The target is the probable transcription termination protein NusA from a Candidatus Aenigmatarchaeota archaeon, and the stretch shown may be a single domain of it. The binder is a nanobody.

The site combines helix residues such as Ile108, Ile115, Asn116, Lys119, Glu120 and Tyr123 with strand residues such as Ile28, Asp30, Ile131 and Leu133, plus Gly111 and Lys129 in loops. It therefore offers greasy patches, several positive charges and a few negative ones.

No binding was measured for anything described here: structures and outcomes alike are computed. Each step starts from the best design so far, and residues are numbered sequentially along each chain.

Target sequence: MTIRLNTEAIRIVALFEQITGVAVKDCITDNDSVYFLVEPKKLGLAIGKGGVTIKTLKKMLGREIKVFEYADTPQGLIKNLIPQAREIKINNDQAEIQVNFKDRAAVIGRGGKNINMVKEFLYRMFKIKDIRLR

Starting nanobody: QVQLVESGGGLVQAGGSLRLSCAASRSISGASRMGWYRQAPGKQRELVADITYYGSTDYADSVKGRFTIARDNAKNTAYLQMNSLKPEDTAVYYCNAKLVRRGDYELWGQGTQVTVSS

Backbone model:
């Protein structure tokens, strides 16, 4: 896999790690949001007491910030990225994820924003190219 | 209905360059993945390159180092820069986009001919 962070993402990761003390596995940025994938079991440290650390980062970056835990399996990472996931089936480079009908809109997000972020992390970490919500 | 429209194909001498474009006919929410496939006479269609919404790329071994895929998410447009073209690159090139709504589905372009003469 030849994933390369652009200059902006490299700087954002450096700032995040400096402020939180938590290692970043990966980072996705867009115009209004930054998404971090962090070491397992370090999410609380990254967020900080009462969310103060993330609130500080949000002010400094001028963007919404979301932080998720990395997992060593596709199923684990899917569950971390989509808490609404009920059943997860992985077949080659495809994932089938069951969510309740009422939750599908939230999982997809406005303009597909949330599911595109989920698909990107899954592709970078596990080469999963296709996600189907059932 | 959304349609993918390819452009930029044509005839070029070996060693030359072409830039293919693929645009959606109407505004769409960002495609989760866009890409190019090609089919030469008597051969099966093969992936050439694809790119995720956030810019992660995958290339066929036969084109690595010569072709570059990019996308403009604001325009829902993908570009394939083809350098150092060889006669074996001759094929119909098809644009593909995967959309996410209630489930993934694919859109295909009608194809554009690329012919590389020796």
């Amino acid at each position: 896999m030849t994933i390369r962070l652009n200059t902006e993402a490299i700087r954002i990761v450096a700032l995040f790690e400096q402020i939180t003390g938590v290692a970043v596995k990966d980072c996705i940025t867009d115009n209004d949001s930054v998404y971090f994938l962090v070491e397992p079991k370090k999410l609380g440290l990254a967020i900080g007491k009462g969310g103060v650390t993330i609130k500080t980062l949000k002010k400094m970056l001028g963007r919404e910030i979301k932080v998720f835990e990395y997992a060593d399996t596709p199923q684990g990472l899917i569950k971390n990225l989509i808490p609404q996931a009920r059943e997860i089936k992985i077949n080659n480079d495809q994932a089938e994820i069951q969510v309740n009908f009422k939750d599908r809109a939230a999982v997809i997000g406005r303009g597909g924003k949330n599911i595109n972020m989920v698909k990107e992390f899954l592709y970078r970490m596990f080469k999963i190219k296709d996600i189907r919500l059932r | 209905q959304v349609q993918l429209v390819e452009s930029g194909g044509g005839l070029v001498q070996a060693g030359g360059s072409l830039r293919l474009s693929c645009a959606a006919s109407r505004s769409i929410s960002g495609a989760s993945r866009m890409g190019w496939y090609r089919q030469a006479p008597g051969k099966q269609r093969e992936l050439v390159a694809d790119i995720t919404y956030y810019g992660s790329t995958d290339y066929a071994d036969s084109v690595k180092g010569r072709f570059t895929i990019a996308r403009d998410n604001a325009k829902n447009t993908a570009y394939l820069q083809m350098n150092s073209l060889k006669p074996e690159d001759t094929a119909v090139y098809y644009c593909n986009a995967k959309l996410v709504r209630r489930g993934d589905y694919e859109l295909w372009g009608q194809g554009t001919q690329v012919t590389v003469s020796s």

### Step 1: S32A, T52V, R102N

Q: In the starting design, Ser32 hydrogen-bonds to target Lys119 and rests against it. Thr52 hydrogen-bonds to Glu120 and packs against Tyr123, while Arg102 only grazes Arg104. What happens when all three binder residues change together?

A: The triple variant ranks far worse, so the starting design stays in place. The model finds no dependable placement for the new residues. Ala32 and Val52 have side chains that cannot hydrogen-bond, which probably matters beside charged Lys119 and Glu120, but the three substitutions cannot be judged separately.

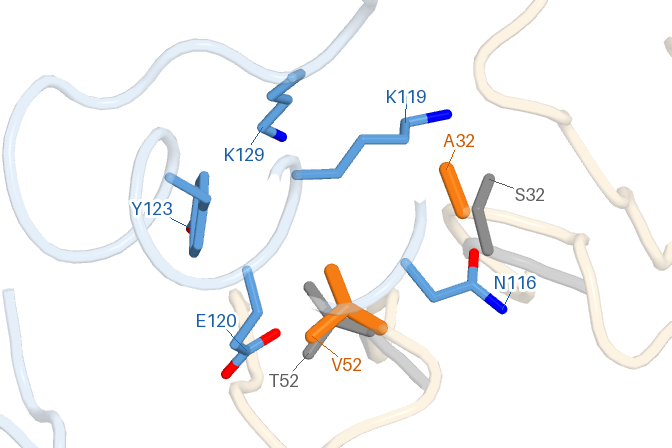
S32A and T52V, with the old side chains in gray, the new ones in orange and target residues including Lys119, Glu120 and Tyr123 in blue; the variant is laid onto the earlier design's pose. Throughout, dashed lines are the polar contacts of just the one model drawn; some don't hold up in repeat predictions, and the text doesn't count them.

### Step 2: D104G

Q: Asp104 forms a salt bridge with target Lys119, though it also sits near the like charge of Asp130. What does replacing it with glycine do?

A: The modelled interaction gets weaker, and Asp104 is retained. Gly104 has no trustworthy modelled contacts. The likely reason is simple: glycine has no charged side chain with which to hold Lys119.

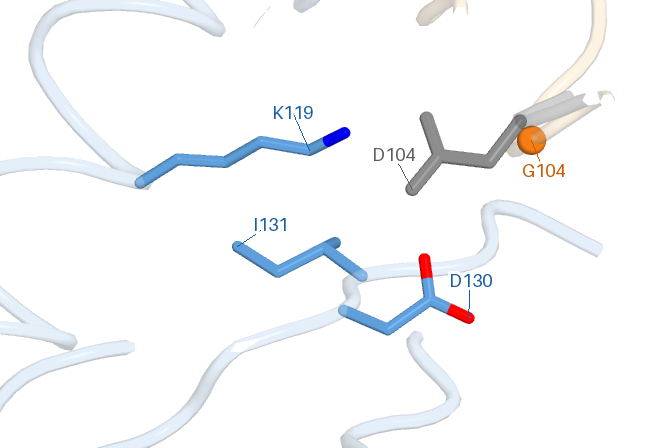
D104G, shown with target residues Lys119, Asp130 and Ile131.

### Step 3: R102D

Q: Arg102 makes only slight contact with target Arg104. Does reversing its charge change the ranking?

A: Hardly at all: the variant ranks about the same, and the best design so far keeps Arg102. Asp102 lightly touches Arg104 and Ile108. An acid near an arginine might be expected to help, but contact this slight probably gives the charge little to work with.

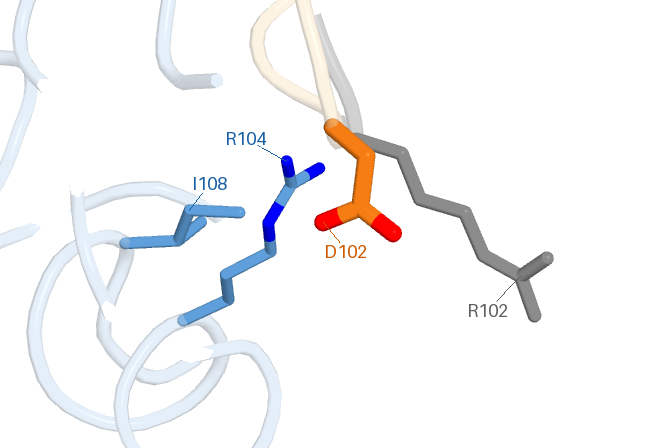
R102D, shown with target residues Arg104 and Ile108.

### Step 4: V100F

Q: Val100 packs against target Ile115 and Lys119. How does a larger, aromatic side chain fare here?

A: The modelled interface improves, and Phe100 is carried forward. It packs against Ile108, Ile115 and Leu133. Some contacts disappear elsewhere: Ser29 with Gly111, Tyr53 with Asn116, and the hydrogen bond from Tyr54 to Asp30. The broader greasy surface of phenylalanine probably outweighs those losses.

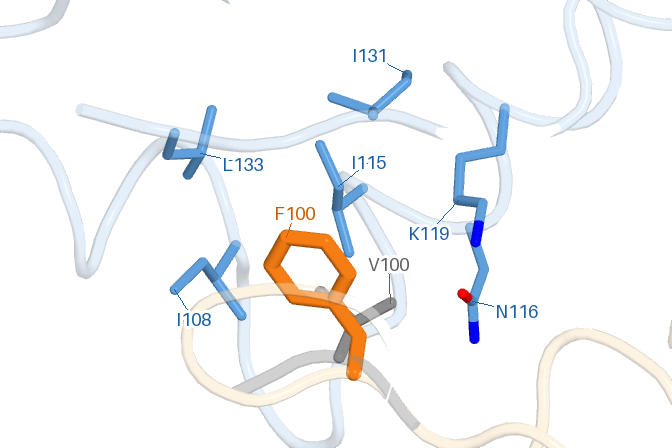
V100F, shown with target residues including Ile108, Ile115 and Leu133.

### Step 5: D104E

Q: Asp104 still bridges to target Lys119, close to Asp130. Glutamate carries the same charge on a longer side chain. Is it an equal substitute?

A: The variant is expected to be a weaker binder, so aspartate stays. Glu104 keeps both the salt bridge to Lys119 and the unfavorable closeness to Asp130, while Ser56 loses its hydrogen bond to Arg124. The extra length may fit less well, although the contacts at position 104 do not themselves explain the drop.

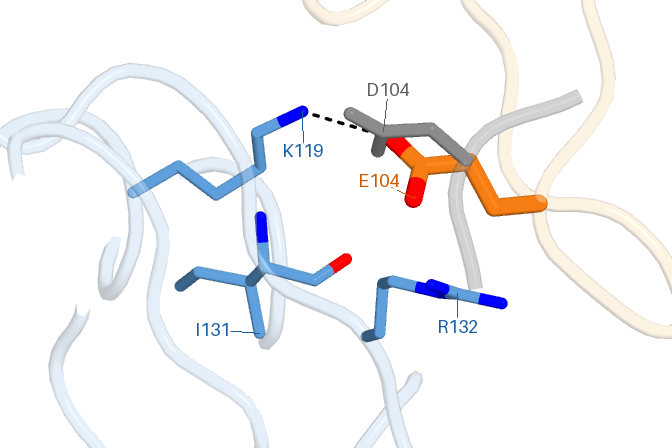
D104E, shown with target residues Lys119, Ile131 and Arg132; the old binder is laid onto the new pose.

### Step 6: D50R

Q: Asp50 forms a salt bridge with target Lys129. What if this acid becomes a base?

A: The substitution is expected to hurt badly, and it is not kept. The model no longer places this part of the interface with confidence. Arginine and lysine are both positive, so repulsion probably replaces attraction.

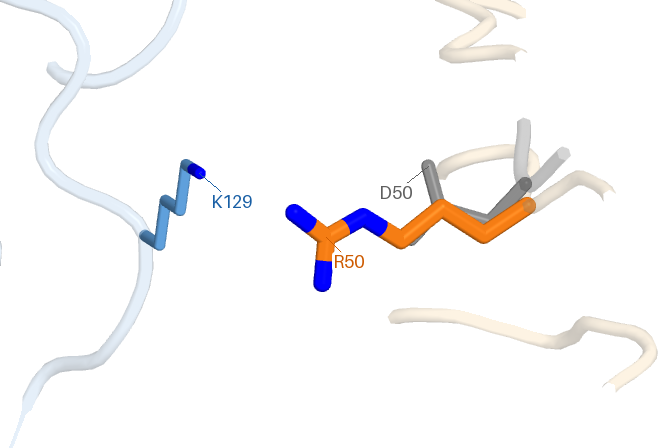
D50R, shown with target residue Lys129.

### Step 7: R33E, F100W, G103D

Q: Arg33 packs against target Tyr123 and Lys129 despite sharing a positive charge with the lysine. Phe100 covers Ile108, Ile115 and Leu133, and Gly103 just brushes Ile131 and Arg132. What follows from changing all three?

A: The combination ranks far worse, leaving the best design so far untouched. No reliable contacts emerge for Glu33, Trp100 or Asp103. Glutamate's charge should suit Lys129 on paper, so charge alone does not account for the result, and the model does not show which substitution is responsible.

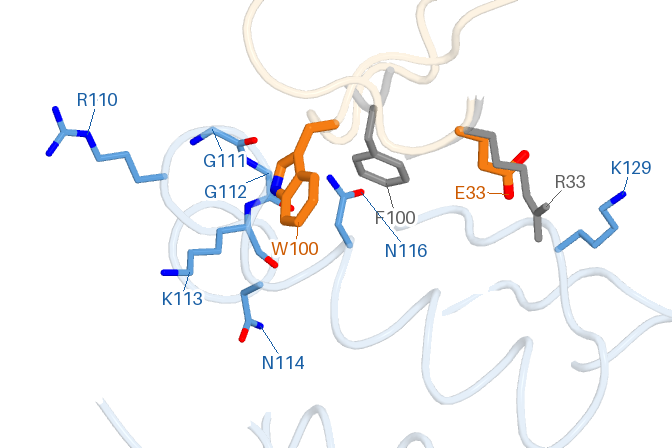
F100W and R33E, shown with target residues including Gly111, Asn116 and Lys129; the variant is laid onto the earlier design's pose.

### Step 8: D58G

Q: Asp58 is a second acid bridging to target Lys129. Can the design manage with glycine there?

A: The modelled interface deteriorates, and Asp58 remains. Gly58 has no steady contact with the target. The damage also spreads: Asp50 loses its salt bridge with Lys129, and Arg33 no longer packs there. Losing a negative charge probably weakens the hold on this lysine.

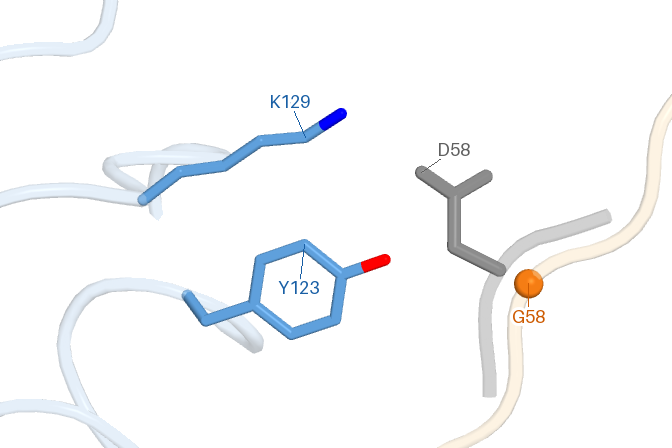
D58G, shown with target residues Tyr123 and Lys129.

### Step 9: D58F

Q: Asp58 bridges to target Lys129, with Tyr123 nearby. Could an aromatic ring make up for the lost charge?

A: Not according to the model, in which the variant ranks worse; the aspartate is retained. Phe58 makes only faint contact with Tyr123 and Lys129, though Tyr54 gains packing against Thr29. Phenylalanine is uncharged, so it cannot replace the salt bridge.

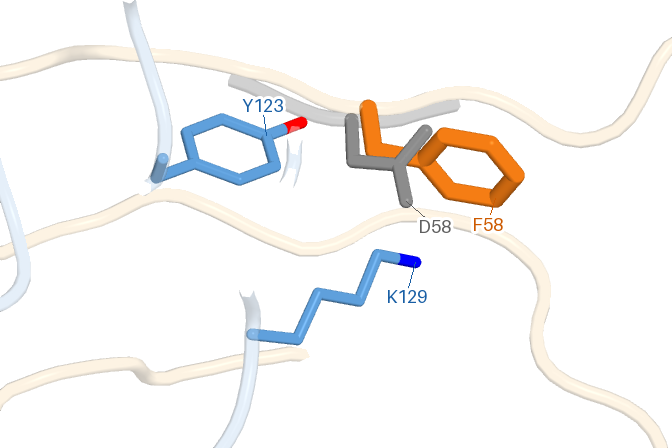
D58F, shown with target residues Tyr123 and Lys129.

### Step 10: S32D, D50Y, F100L

Q: Ser32 hydrogen-bonds to target Lys119, Asp50 bridges to Lys129, and Phe100 packs on Ile108, Ile115 and Leu133. How does the design respond when all three change?

A: It ranks far worse, and none of the substitutions is adopted. The new residues have no pose that can be trusted. Tyr50 lacks the negative charge that paired with Lys129, which may contribute, but the trio does not reveal how the blame is shared.

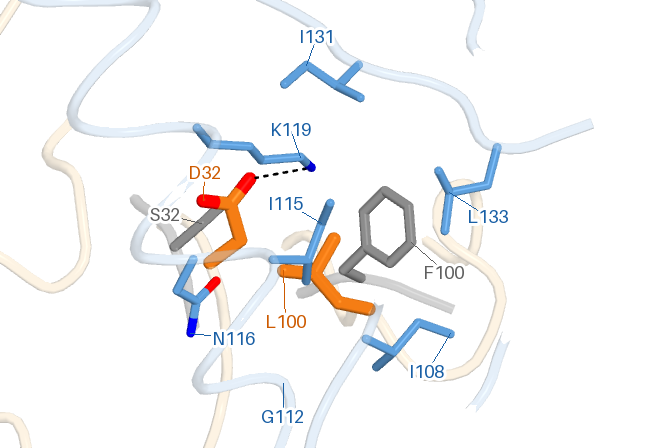
F100L and S32D, shown with target residues including Ile108, Ile115, Lys119 and Leu133.

### Step 11: Y54I

Q: Tyr54 packs against target Ile28, Asn116 and Glu120. Is isoleucine, also greasy but smaller and not aromatic, enough?

A: The substitution is expected to make a much weaker binder, so Tyr54 stays. Its replacement has no dependable modelled contacts. Tyrosine offers both a broad ring and a polar group, a combination that probably suits this mixed greasy and polar surface better.

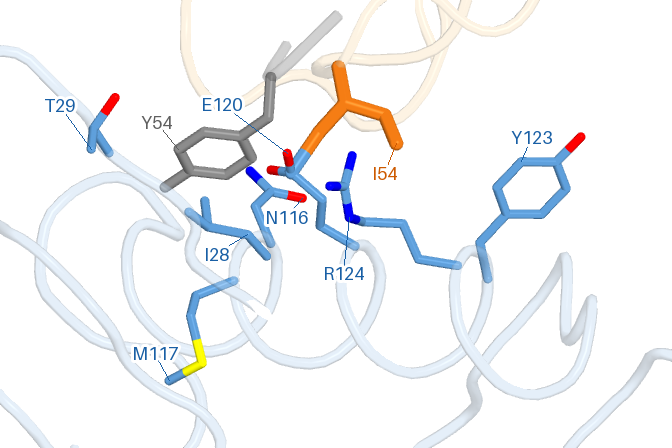
Y54I, shown with target residues including Ile28, Asn116 and Glu120.

### Step 12: G103P

Q: Gly103 only grazes target Ile131 and Arg132. Does proline, the most rigid residue, work in its place?

A: The variant ranks far worse, and glycine is kept. The model cannot settle on an arrangement for Pro103. With so little contact to lose, the likelier problem is that proline restricts the backbone of the loop.

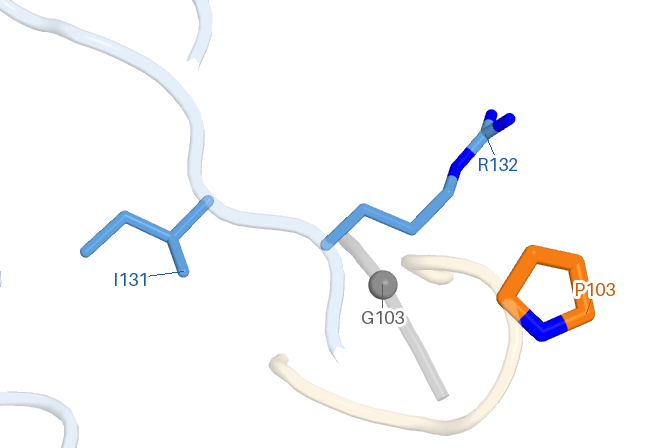
G103P, shown with target residues Ile131 and Arg132.

### Step 13: S32N, T52S, R102G

Q: Ser32 hydrogen-bonds to and packs on target Lys119, Thr52 hydrogen-bonds to Glu120, and Arg102 lightly touches Arg132 and Leu133. What does this set of three do?

A: The modelled interaction gets stronger, and all three substitutions are carried forward. Asn32 still packs on Lys119 but without the hydrogen bond, and Ser52 keeps the one to Glu120. Gly102 gains a backbone-to-backbone hydrogen bond with Leu133. That new bond may help, but the substitutions were not separated, so none can claim the credit.

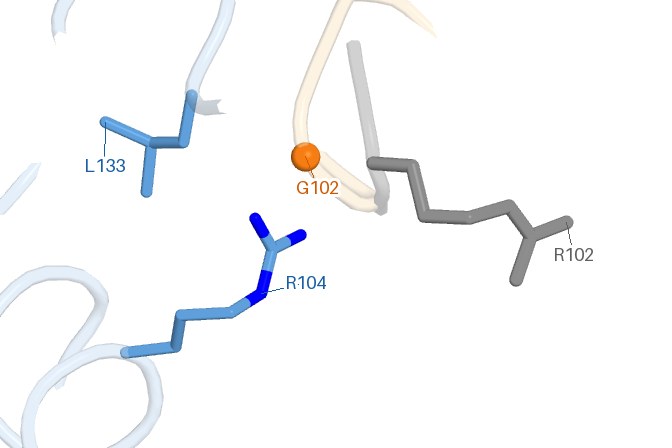
R102G, shown with target residues Arg104 and Leu133.

### Step 14: Y53S

Q: Tyr53 is barely in reach of target Asp30. Does cutting it down to serine matter?

A: The smaller residue ranks worse, so Tyr53 remains. Ser53 has no steady contact with the target. Tyrosine's greater bulk may have helped a little, but such a thin contact hardly explains the result.

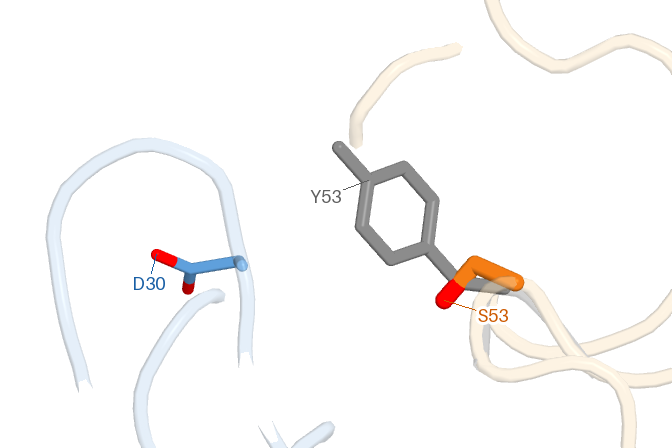
Y53S, shown with target residue Asp30.

### Step 15: G103E

Q: Gly103 brushes target Ile131 and Arg132. Does adding a negative charge beside that arginine help?

A: The ranking is essentially unchanged, and the best design so far keeps glycine. Glu103 does pack against Arg132 and form a salt bridge with it, as opposite charges would suggest. Any gain is probably offset by a cost that the contacts do not show.

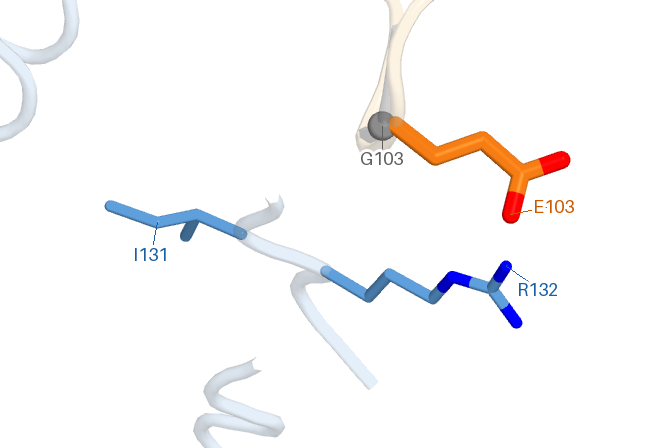
G103E, shown with target residues Ile131 and Arg132.

### Step 16: E106D

Q: Glu106 has no steady contact with the target. Can shortening it by one carbon have any effect?

A: The variant ranks better, and Asp106 is carried forward. It has no steady target contact either, so the contacts offer no explanation. An indirect effect within the binder is possible, but nothing here demonstrates one.

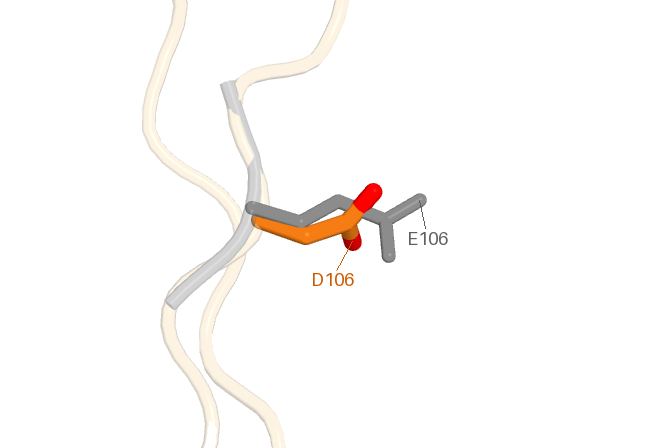
E106D, with no target residue close enough to be drawn.

### Step 17: F100V

Q: Phe100 packs on target Ile108, Ile115 and Leu133. What if it returns to valine, the residue in the starting design?

A: The design is expected to be a far weaker binder, and Phe100 stays. Val100 reaches only Ile115. Asn32 stops packing on Asn116, and Gly102 loses its backbone hydrogen bond with Leu133, while the backbone of Ser29 gains one to Asn116. The smaller side chain probably covers too little of the greasy patch.

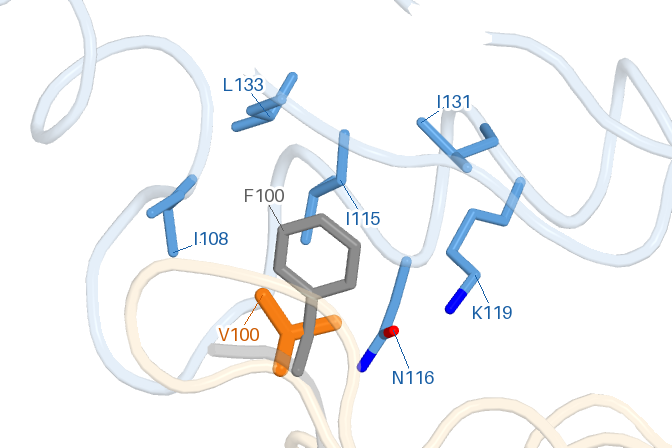
F100V, shown with target residues including Ile108, Ile115 and Leu133.

### Step 18: Y53S

Q: This substitution was tried in step 14, before E106D joined the design. Tyr53 again only skims target Asp30. Is the outcome the same?

A: This time the variant ranks about the same, and Tyr53 is retained. Ser53 again lacks steady contact, and Asn32 loses its packing on Asn116. The difference from step 14 is unexplained, but so slight a contact suggests that position 53 matters only modestly.

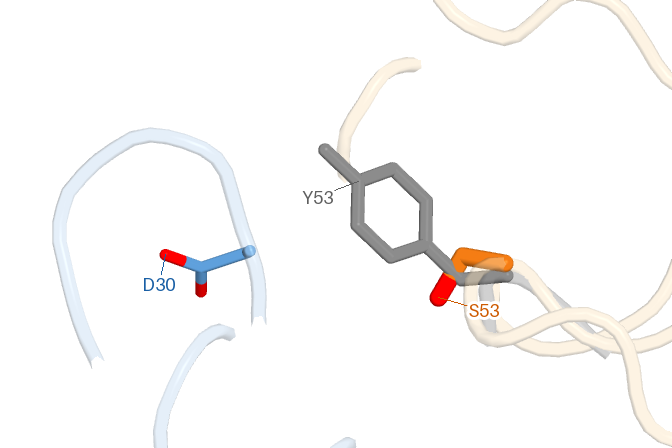
Y53S, shown with target residue Asp30.

### The final design

The best design overall is the one reached at step 16. It carries S32N, T52S, V100F, R102G and E106D, and it ranks far better than the starting design, with a confidently modelled interface.

Final nanobody: QVQLVESGGGLVQAGGSLRLSCAASRSISGANRMGWYRQAPGKQRELVADISYYGSTDYADSVKGRFTIARDNAKNTAYLQMNSLKPEDTAVYYCNAKLFRGGDYDLWGQGTQVTVSS

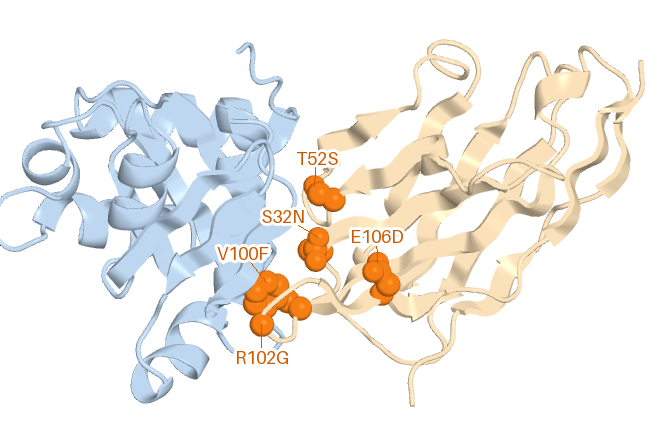
The whole final complex, with the target in pale blue, the binder in pale orange and the side chains that differ from the start as orange spheres.

### What this target wants from a binder

The predictions favor a large aromatic residue at position 100, where phenylalanine covers target Ile108, Ile115 and Leu133. Valine there ranks clearly lower in both comparisons. Tyrosine at position 54 also appears important, resting on Ile28 and Glu120; isoleucine is a poor stand-in.

Negative charge is favored where the target presents lysines. Asp50 and Asp58 both pair with Lys129, and Asp104 pairs with Lys119. Losing the charge at 58 or 104 is expected to hurt, as is reversing it at 50. At 104 even glutamate ranks lower, so length seems to count as well as charge.

Small polar residues at 32 and 52 fit the best design, with Ser52 hydrogen-bonding to Glu120. Glycine at 102 allows a backbone hydrogen bond with Leu133. These three arrived together, so their separate value is unknown. Position 103 tolerates glycine or glutamate, but proline is best avoided.

Position 53 seems to have little influence, and the benefit of Asp106 has no visible cause. Arg33 sits close to Lys129 despite their like charges, and since it was changed only alongside other residues, whether it is the best choice remains open.